Mutational analysis of a minibinder against a COX assembly mitochondrial protein

The target is a COX assembly mitochondrial protein from the indigoferoid/millettioid clade, and the sequence used may be one domain of it. The site is a largely helical surface that mixes hydrophobic and polar side chains and extends into the C-terminal loop.

Target sequence: MRREDTCERVEKALRECHQRVPPGPSRNSACRHLNQALAMCLVSLACPEESEAVRTLCSTAGTALKRHQCQQAQLSLSRCLSSHQTIP

Starting binder, 91 residues: MSKKARKIIKRVFRRGFINWYLLMQALELGDLEKIIEAAKEGIKFFKEAYKRLKKVADEDDEEAKQVLELIKEEIENLKKLKKKAKKKLKQ

Structure prediction before any mutation:
């Protein structure tokens, strides 16, 4: 419930950004950080454990083991996200 | 794993997150036409990525093989999602 409220705050901020910036290519650049924040918020709601693993394991360049763990986390997150893509 | 393969794999995961994000926004708003559009664009991207990765990946690169299988799974998921969205749009 609190995480849902956080995503709503980011969504509201994105709408306000779109109101300040005229439609066009510059809007995508000016509001880019809010688009990214909303995407990450929704990913974290749908797949919290998997998204945390990607965040921690993929944040730095590393050894071959670290790169393997990052890819395994990315595979797991991608499959979790696909399981949430349903039309009732 | 080659440098080219790693670059393609990075793009696959990045596009996957963006595509999921667009689809979930469209689902939340009930915008079936946006779901169909995002699915079409995703299928086009992942089919091309599959070809490029298969061409540059070594046959014994198990990590690249896992990504190739993920791409096939995602294409099928997007096809199913597009079909369902088109069916609902006509209702």
């Amino acid at each position: 419930m609190r995480r849902e409220d956080t995503c709503e705050r980011v969504e509201k901020a994105l709408r306000e950004c779109h109101q300040r910036v005229p439609p066009g290519p510059s809007r995508n650049s000016a509001c880019r950080h809010l688009n990214q924040a909303l995407a990450m918020c929704l990913v974290s709601l749908a797949c919290p454990e998997e998204s945390e693993a990607v965040r921690t394991l993929c944040s730095t360049a590393g050894t071959a083991l670290k790169r393997h763990q990052c890819q395994q986390a990315q595979l797991s997150l991608s499959r979790c996200l696909s399981s949430h893509q349903t039309i009732p | 794993m080659s440098k080219k393969a790693r670059k393609i794999i990075k793009r696959v995961f990045r596009r996957g997150f963006i595509n999921w994000y667009l689809l979930m926004q469209a689902l939340e708003l009930g915008d079936l036409e946006k779901i169909i559009e995002a699915a079409k664009e995703g299928i086009k991207f992942f089919k091309e990525a599959y070809k490029r990765l298969k061409k540059v990946a070594d046959e014994d690169d198990e990590e690249a093989k896992q990504v190739l299988e993920l791409i096939k799974e995602e294409i099928e998921n997007l096809k199913k999602l597009k079909k369902k969205a088109k069916k609902k749009l006509k209702q």

Initially, binder helix 1 presents F13, F17, W20 and Y21 to the target, while helix 3 runs along it from target H68 to P88. All structures and outcomes described here are computed, and none comes from experiment. Each mutant is built from and compared with the reference, the best design up to that point.

The mutant L23->V + L27->A + K88->A gives a predicted loss. In the reference, binder L23 and L27 graze the target's C-terminal loop, while K88 lies against target I87 and hydrogen bonds to the P88 backbone. Shortening all three may loosen the hold on this loop, but the mutant cannot be placed reliably and no single mutation can be blamed.

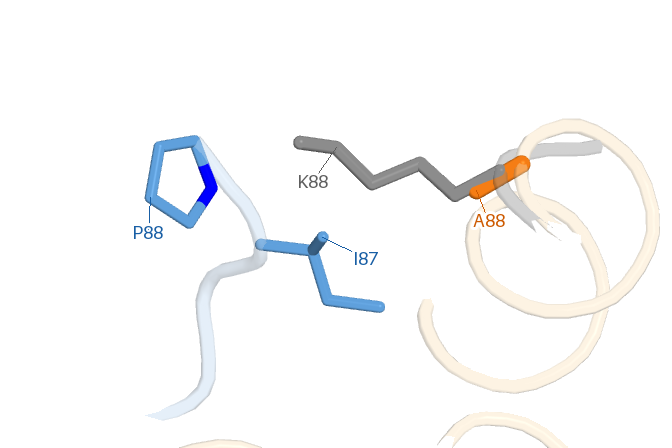
K88->A near target I87 and P88, with the mutant overlaid on the reference pose, the old side chain gray, the new one orange and target residues blue. These views use one predicted model apiece and draw its polar contacts as dashes; only those that persist from model to model count as bonds in the text.

With L70->V, the modelled interaction gets stronger. On binder helix 3, leucine touches target L75, S78 and R79, whereas valine keeps only L75 and R79. Binder F17 and W20 now reach target S78, and W20 leaves target L42 and V43. The smaller side chain may make room for helix 1 to settle differently. This mutant becomes the reference.

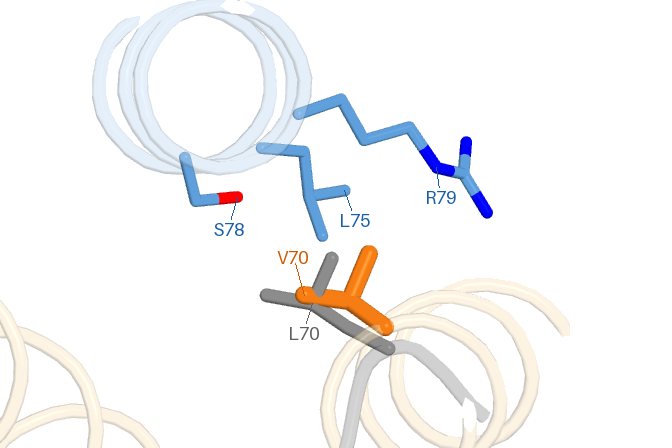
L70->V with target L75, S78 and R79.

Q25->R is far inferior by the score. Binder Q25, on helix 1, hydrogen bonds to target N35, but the arginine finds no steady partner. Binder F17 and W20 also lose target S78 as W20 returns toward L42 and V43. In this background, the longer, charged side chain seems to give up a useful polar contact without replacing it.

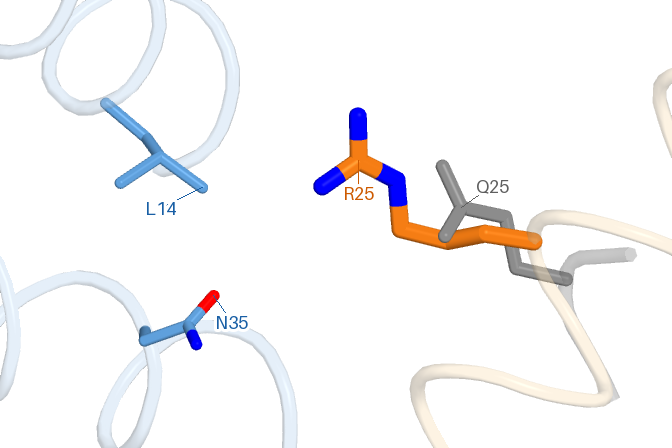
Q25->R near target L14 and N35, with the reference binder overlaid on the new pose.

I9->V + W20->Y weakens the modelled interaction. Either residue at binder position 9 only brushes target Q71. At position 20, tyrosine rests against target L81 and Q85 but lacks the tryptophan's hydrogen bonds to target S82 and Q85. Losing the large indole ring is the likelier cause, although the mutations are not tested separately.

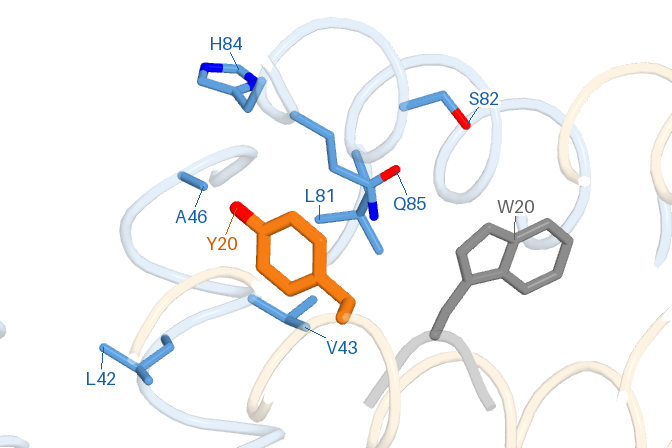
W20->Y among target L42, V43, A46, L81, S82 and Q85.

For E63->D, the result is a predicted loss. Aspartate at this helix 3 position preserves the charge and the hydrogen bonds to target H68 and Q71, but no longer packs against H68. Binder F17 and W20 also slip off target S78. The extra methylene of glutamate may provide the reach needed for a close fit.

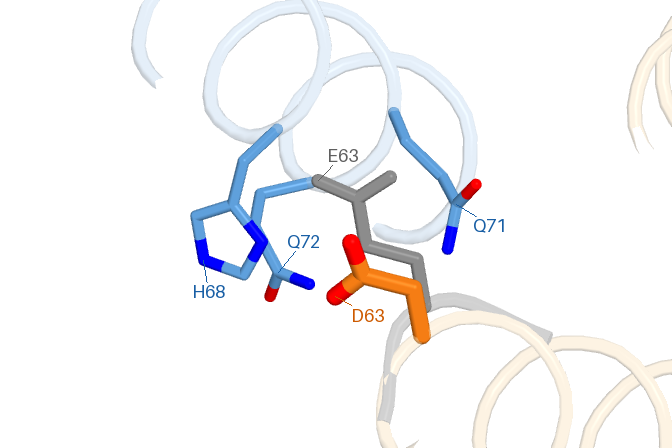
E63->D with target H68, Q71 and Q72, the reference binder overlaid on the new pose.

L23->R is inferior by the score. Leucine on binder helix 1 lies against target Q85, and arginine keeps that contact while adding a hydrogen bond. However, binder W20 loses its hydrogen bonds to target S82 and Q85, gaining one to the L81 backbone. The added bond at position 23 apparently does not make up for the rearrangement nearby.

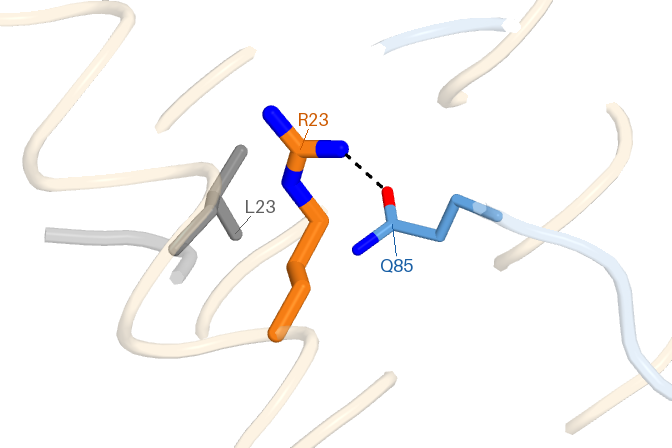
L23->R beside target Q85.

F13->K + E73->D + A85->D produces a large predicted loss. In the reference, binder F13 covers target Q74 and L75, binder E73 forms a salt bridge with target R79, and binder A85 sits at the margin. No dependable pose emerges for the mutant. Lysine is plausibly a poor substitute for a ring against leucine, and the shorter acid may struggle to reach R79.

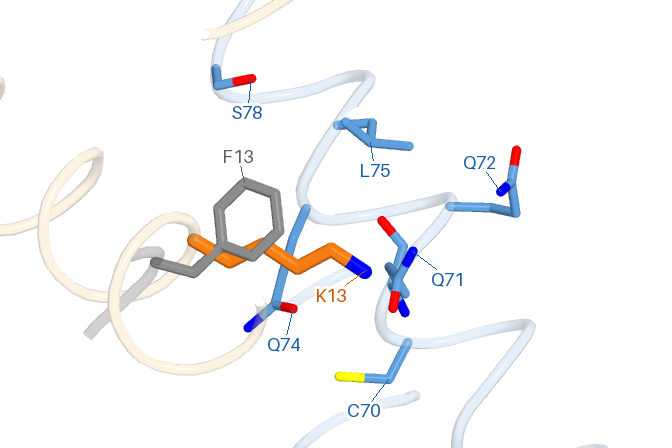
F13->K near target Q71, Q74, L75 and S78, with the mutant overlaid on the reference pose.

With F13->H + L29->E + K84->M, the modelled interaction gets much weaker. The mutant's placement is uncertain, so only the old contacts offer clues. Histidine is more polar than the ring facing target L75, and methionine cannot reproduce the side-chain hydrogen bonds from binder K84 to the target's terminal backbone. Binder L29 touches target E11 and L14, where a glutamate could be repelled.

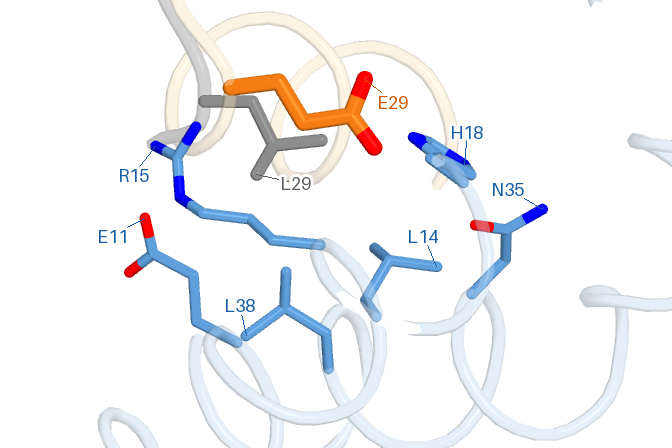
L29->E near target E11, L14, R15 and H18, with the mutant overlaid on the reference pose.

M24->S + L32->Y is far inferior by the score. Binder M24 spans target L42, L81 and Q85, while the small, polar serine holds none of them. On binder helix 2, Y32 reaches target I87, where leucine makes no lasting contact. The missing methionine packing probably outweighs this addition.

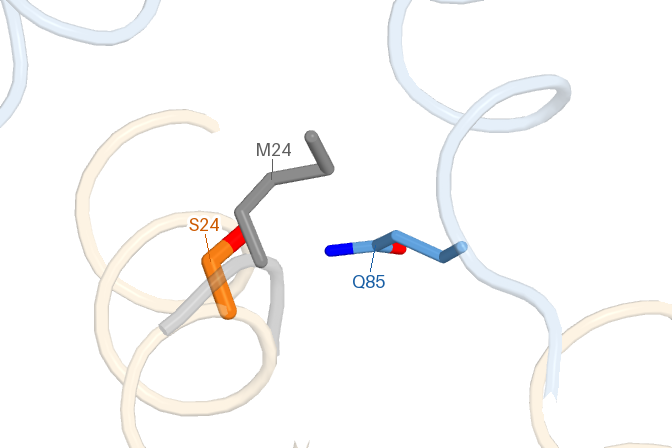
M24->S near target Q85, with the reference binder overlaid on the new pose.

I9->Q + L27->F + E28->G brings a large predicted loss. In the reference, binder I9 is peripheral, L27 meets target Q85, and binder E28 lies against target L42 and the like-charged E11. Glycine could destabilize helix 1, or phenylalanine could crowd the target loop, but without a reliable pose the cause remains open.

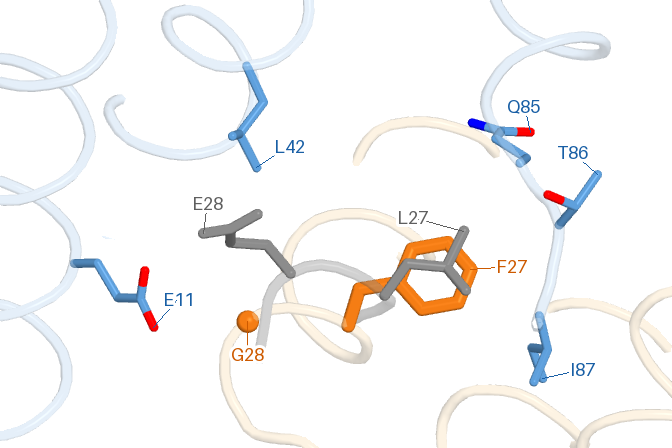
L27->F + E28->G near target E11, L42, Q85 and I87, with the mutant overlaid on the reference pose.

Y21->A + L27->I is superior by the score. Binder Y21 contacts target M40, V43 and L81, whereas alanine sits against A39. Binder position 27 trades packing on target Q85 for glancing contacts with T86 and P88. Meanwhile, binder W20 moves onto the hydrophobic patch of target L42, V43 and A46. Removing the tyrosine may let the indole fit better there, though a similar shift also occurs in inferior mutants. Both mutations join V70 in the reference.

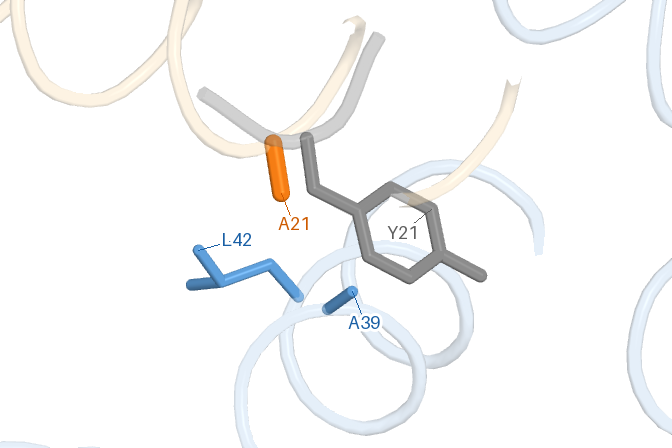
Y21->A with target A39 and L42, the previous binder overlaid on the new pose.

R14->P + E63->D + A85->Y makes the modelled interaction weaker. Binder positions 14 and 85 lose faint contacts with target Q36 and I87, respectively, and proline may strain helix 1. Binder D63 again keeps its hydrogen bonds but loses packing against target H68, consistent with its predicted cost as a single mutation.

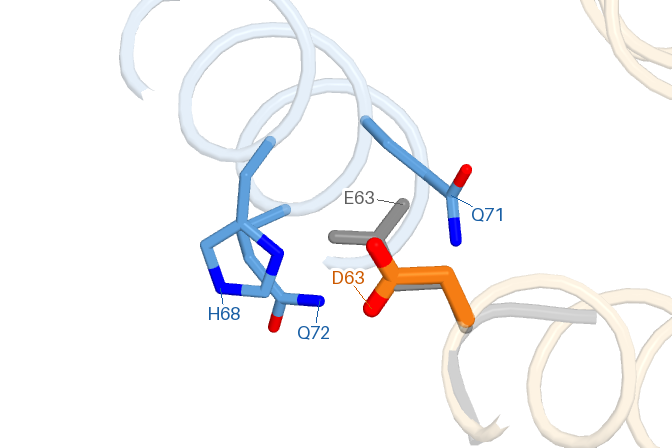
E63->D with target H68, Q71 and Q72.

I18->L leaves the modelled interaction essentially unchanged. Isoleucine on binder helix 1 skims target Q36 and A39, and leucine skims N35 and A39. Exchanging similar side chains at such a loose contact appears to matter little, and the reference keeps I18.

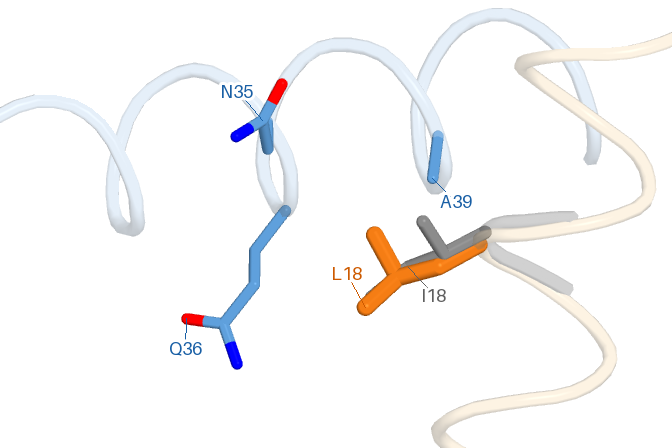
I18->L near target N35, Q36 and A39.

I9->T + L32->Y + N77->H yields a predicted gain. Binder T9, like isoleucine, only grazes target Q71, and Y32 adds a light touch on target I87. On binder helix 3, N77 hydrogen bonds to target S82, whereas histidine lies against both S82 and Q85 and bonds to Q85. Binder I27 also settles against target Q85 and I87. A ring that can both pack and hydrogen bond may suit this polar surface, although its contribution is not isolated. All three mutations are carried forward.

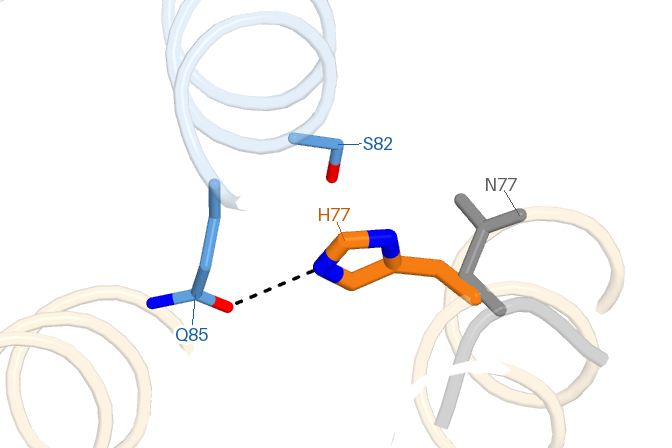
N77->H with target S82 and Q85.

With F17->P + I18->L + Q25->R, the modelled interaction gets stronger. Proline replaces the packing of binder F17 against target L77 and L81 with light contacts to A39, V43 and L81. Binder L18 now rests on target Q36, and R25 covers target L38 as well as the L42 already touched by glutamine. Since Q25->R alone gives a large predicted loss earlier, its effect seems to depend on whether the surrounding residues let its aliphatic stem reach these leucines. The contacts do not explain why proline is tolerated. The reference takes all three mutations.

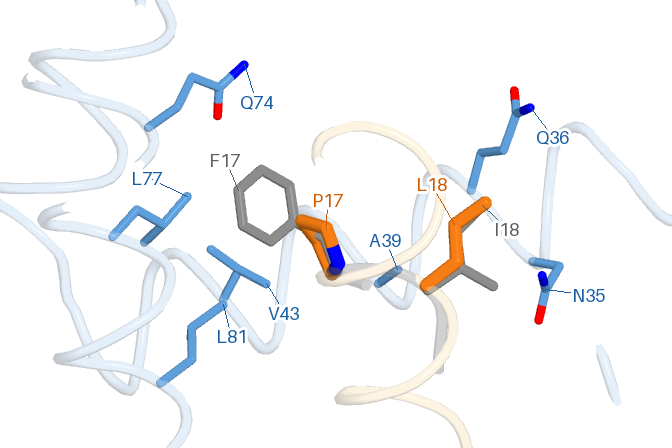
F17->P + I18->L among target Q36, A39, V43, L77 and L81.

E63->R + E73->D + K88->L is far inferior by the score. The binder adopts a different pose, and these helix 3 positions lose their hydrogen bonds to target H68, Q71 and P88 and the salt bridge to R79. Instead, binder R63 brushes target Q19, binder D73 pairs with target R27, and binder L88 has no stable partner. Together, the original polar contacts probably keep the helix in register.

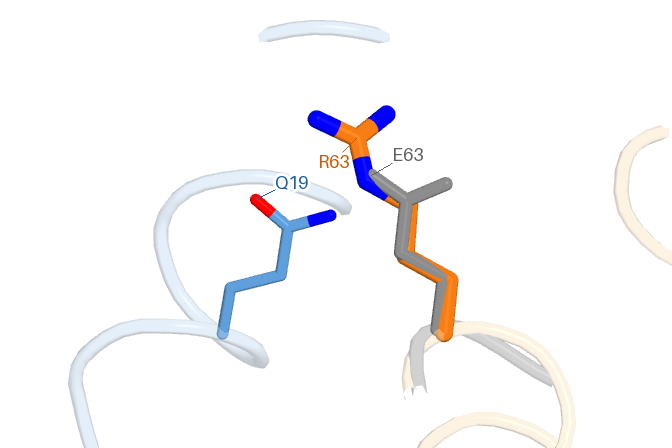
E63->R near target Q19, with the reference binder overlaid on the new pose.

A21->G + E28->I results in a predicted loss. Binder A21 fits against target A39, which glycine hardly touches. Binder I28 gains only a faint contact with target L42, where glutamate has no steady one. Although binder L18, L22 and M24 gain packing, losing alanine's methyl group and helix-forming tendency may cost more.

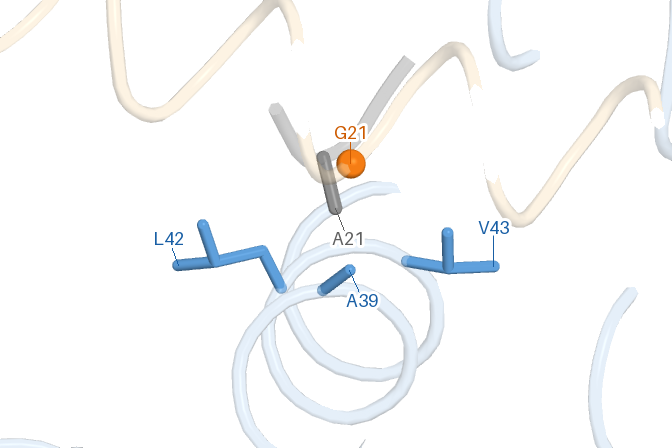
A21->G with target A39, L42 and V43.

The best design overall carries I9->T + F17->P + I18->L + Y21->A + Q25->R + L27->I + L32->Y + L70->V + N77->H. It is far superior to the start by the score, and its interface is predicted with confidence.

Final binder sequence: MSKKARKITKRVFRRGPLNWALLMRAIELGDYEKIIEAAKEGIKFFKEAYKRLKKVADEDDEEAKQVLEVIKEEIEHLKKLKKKAKKKLKQ

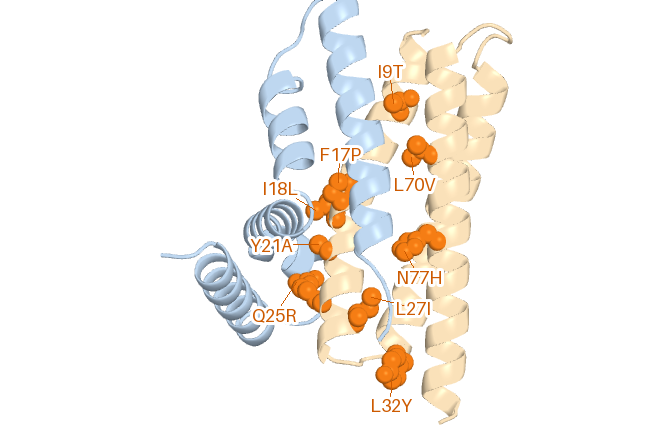
The final complex, with the target pale blue, the binder pale orange and side chains that differ from the start shown as orange spheres.

For this target, the predictions favor a hydrophobic center on binder helix 1. W20 lies among target L42, V43, A46 and L81, while binder F13 covers target L75 and binder L23, M24 and I27 surround target Q85. Modest size is favored at two binder positions: valine over leucine at 70 and, on evidence from combined mutations, alanine over tyrosine or glycine at 21. Along helix 3, the favored pattern is polar, pairing binder E63 with target H68, E73 with target R79, H77 with target S82 and Q85, and K84 and K88 with the target's terminal backbone.

The predictions disfavor a shorter acid at binder position 63 and arginine at 23, and they accept arginine at 25 only alongside other changes. Less certainly, because the mutations come in groups, they argue against making binder F13 or M24 polar, shrinking W20, introducing glycine into helix 1, or replacing the long, charged side chains that tie helix 3 to the target.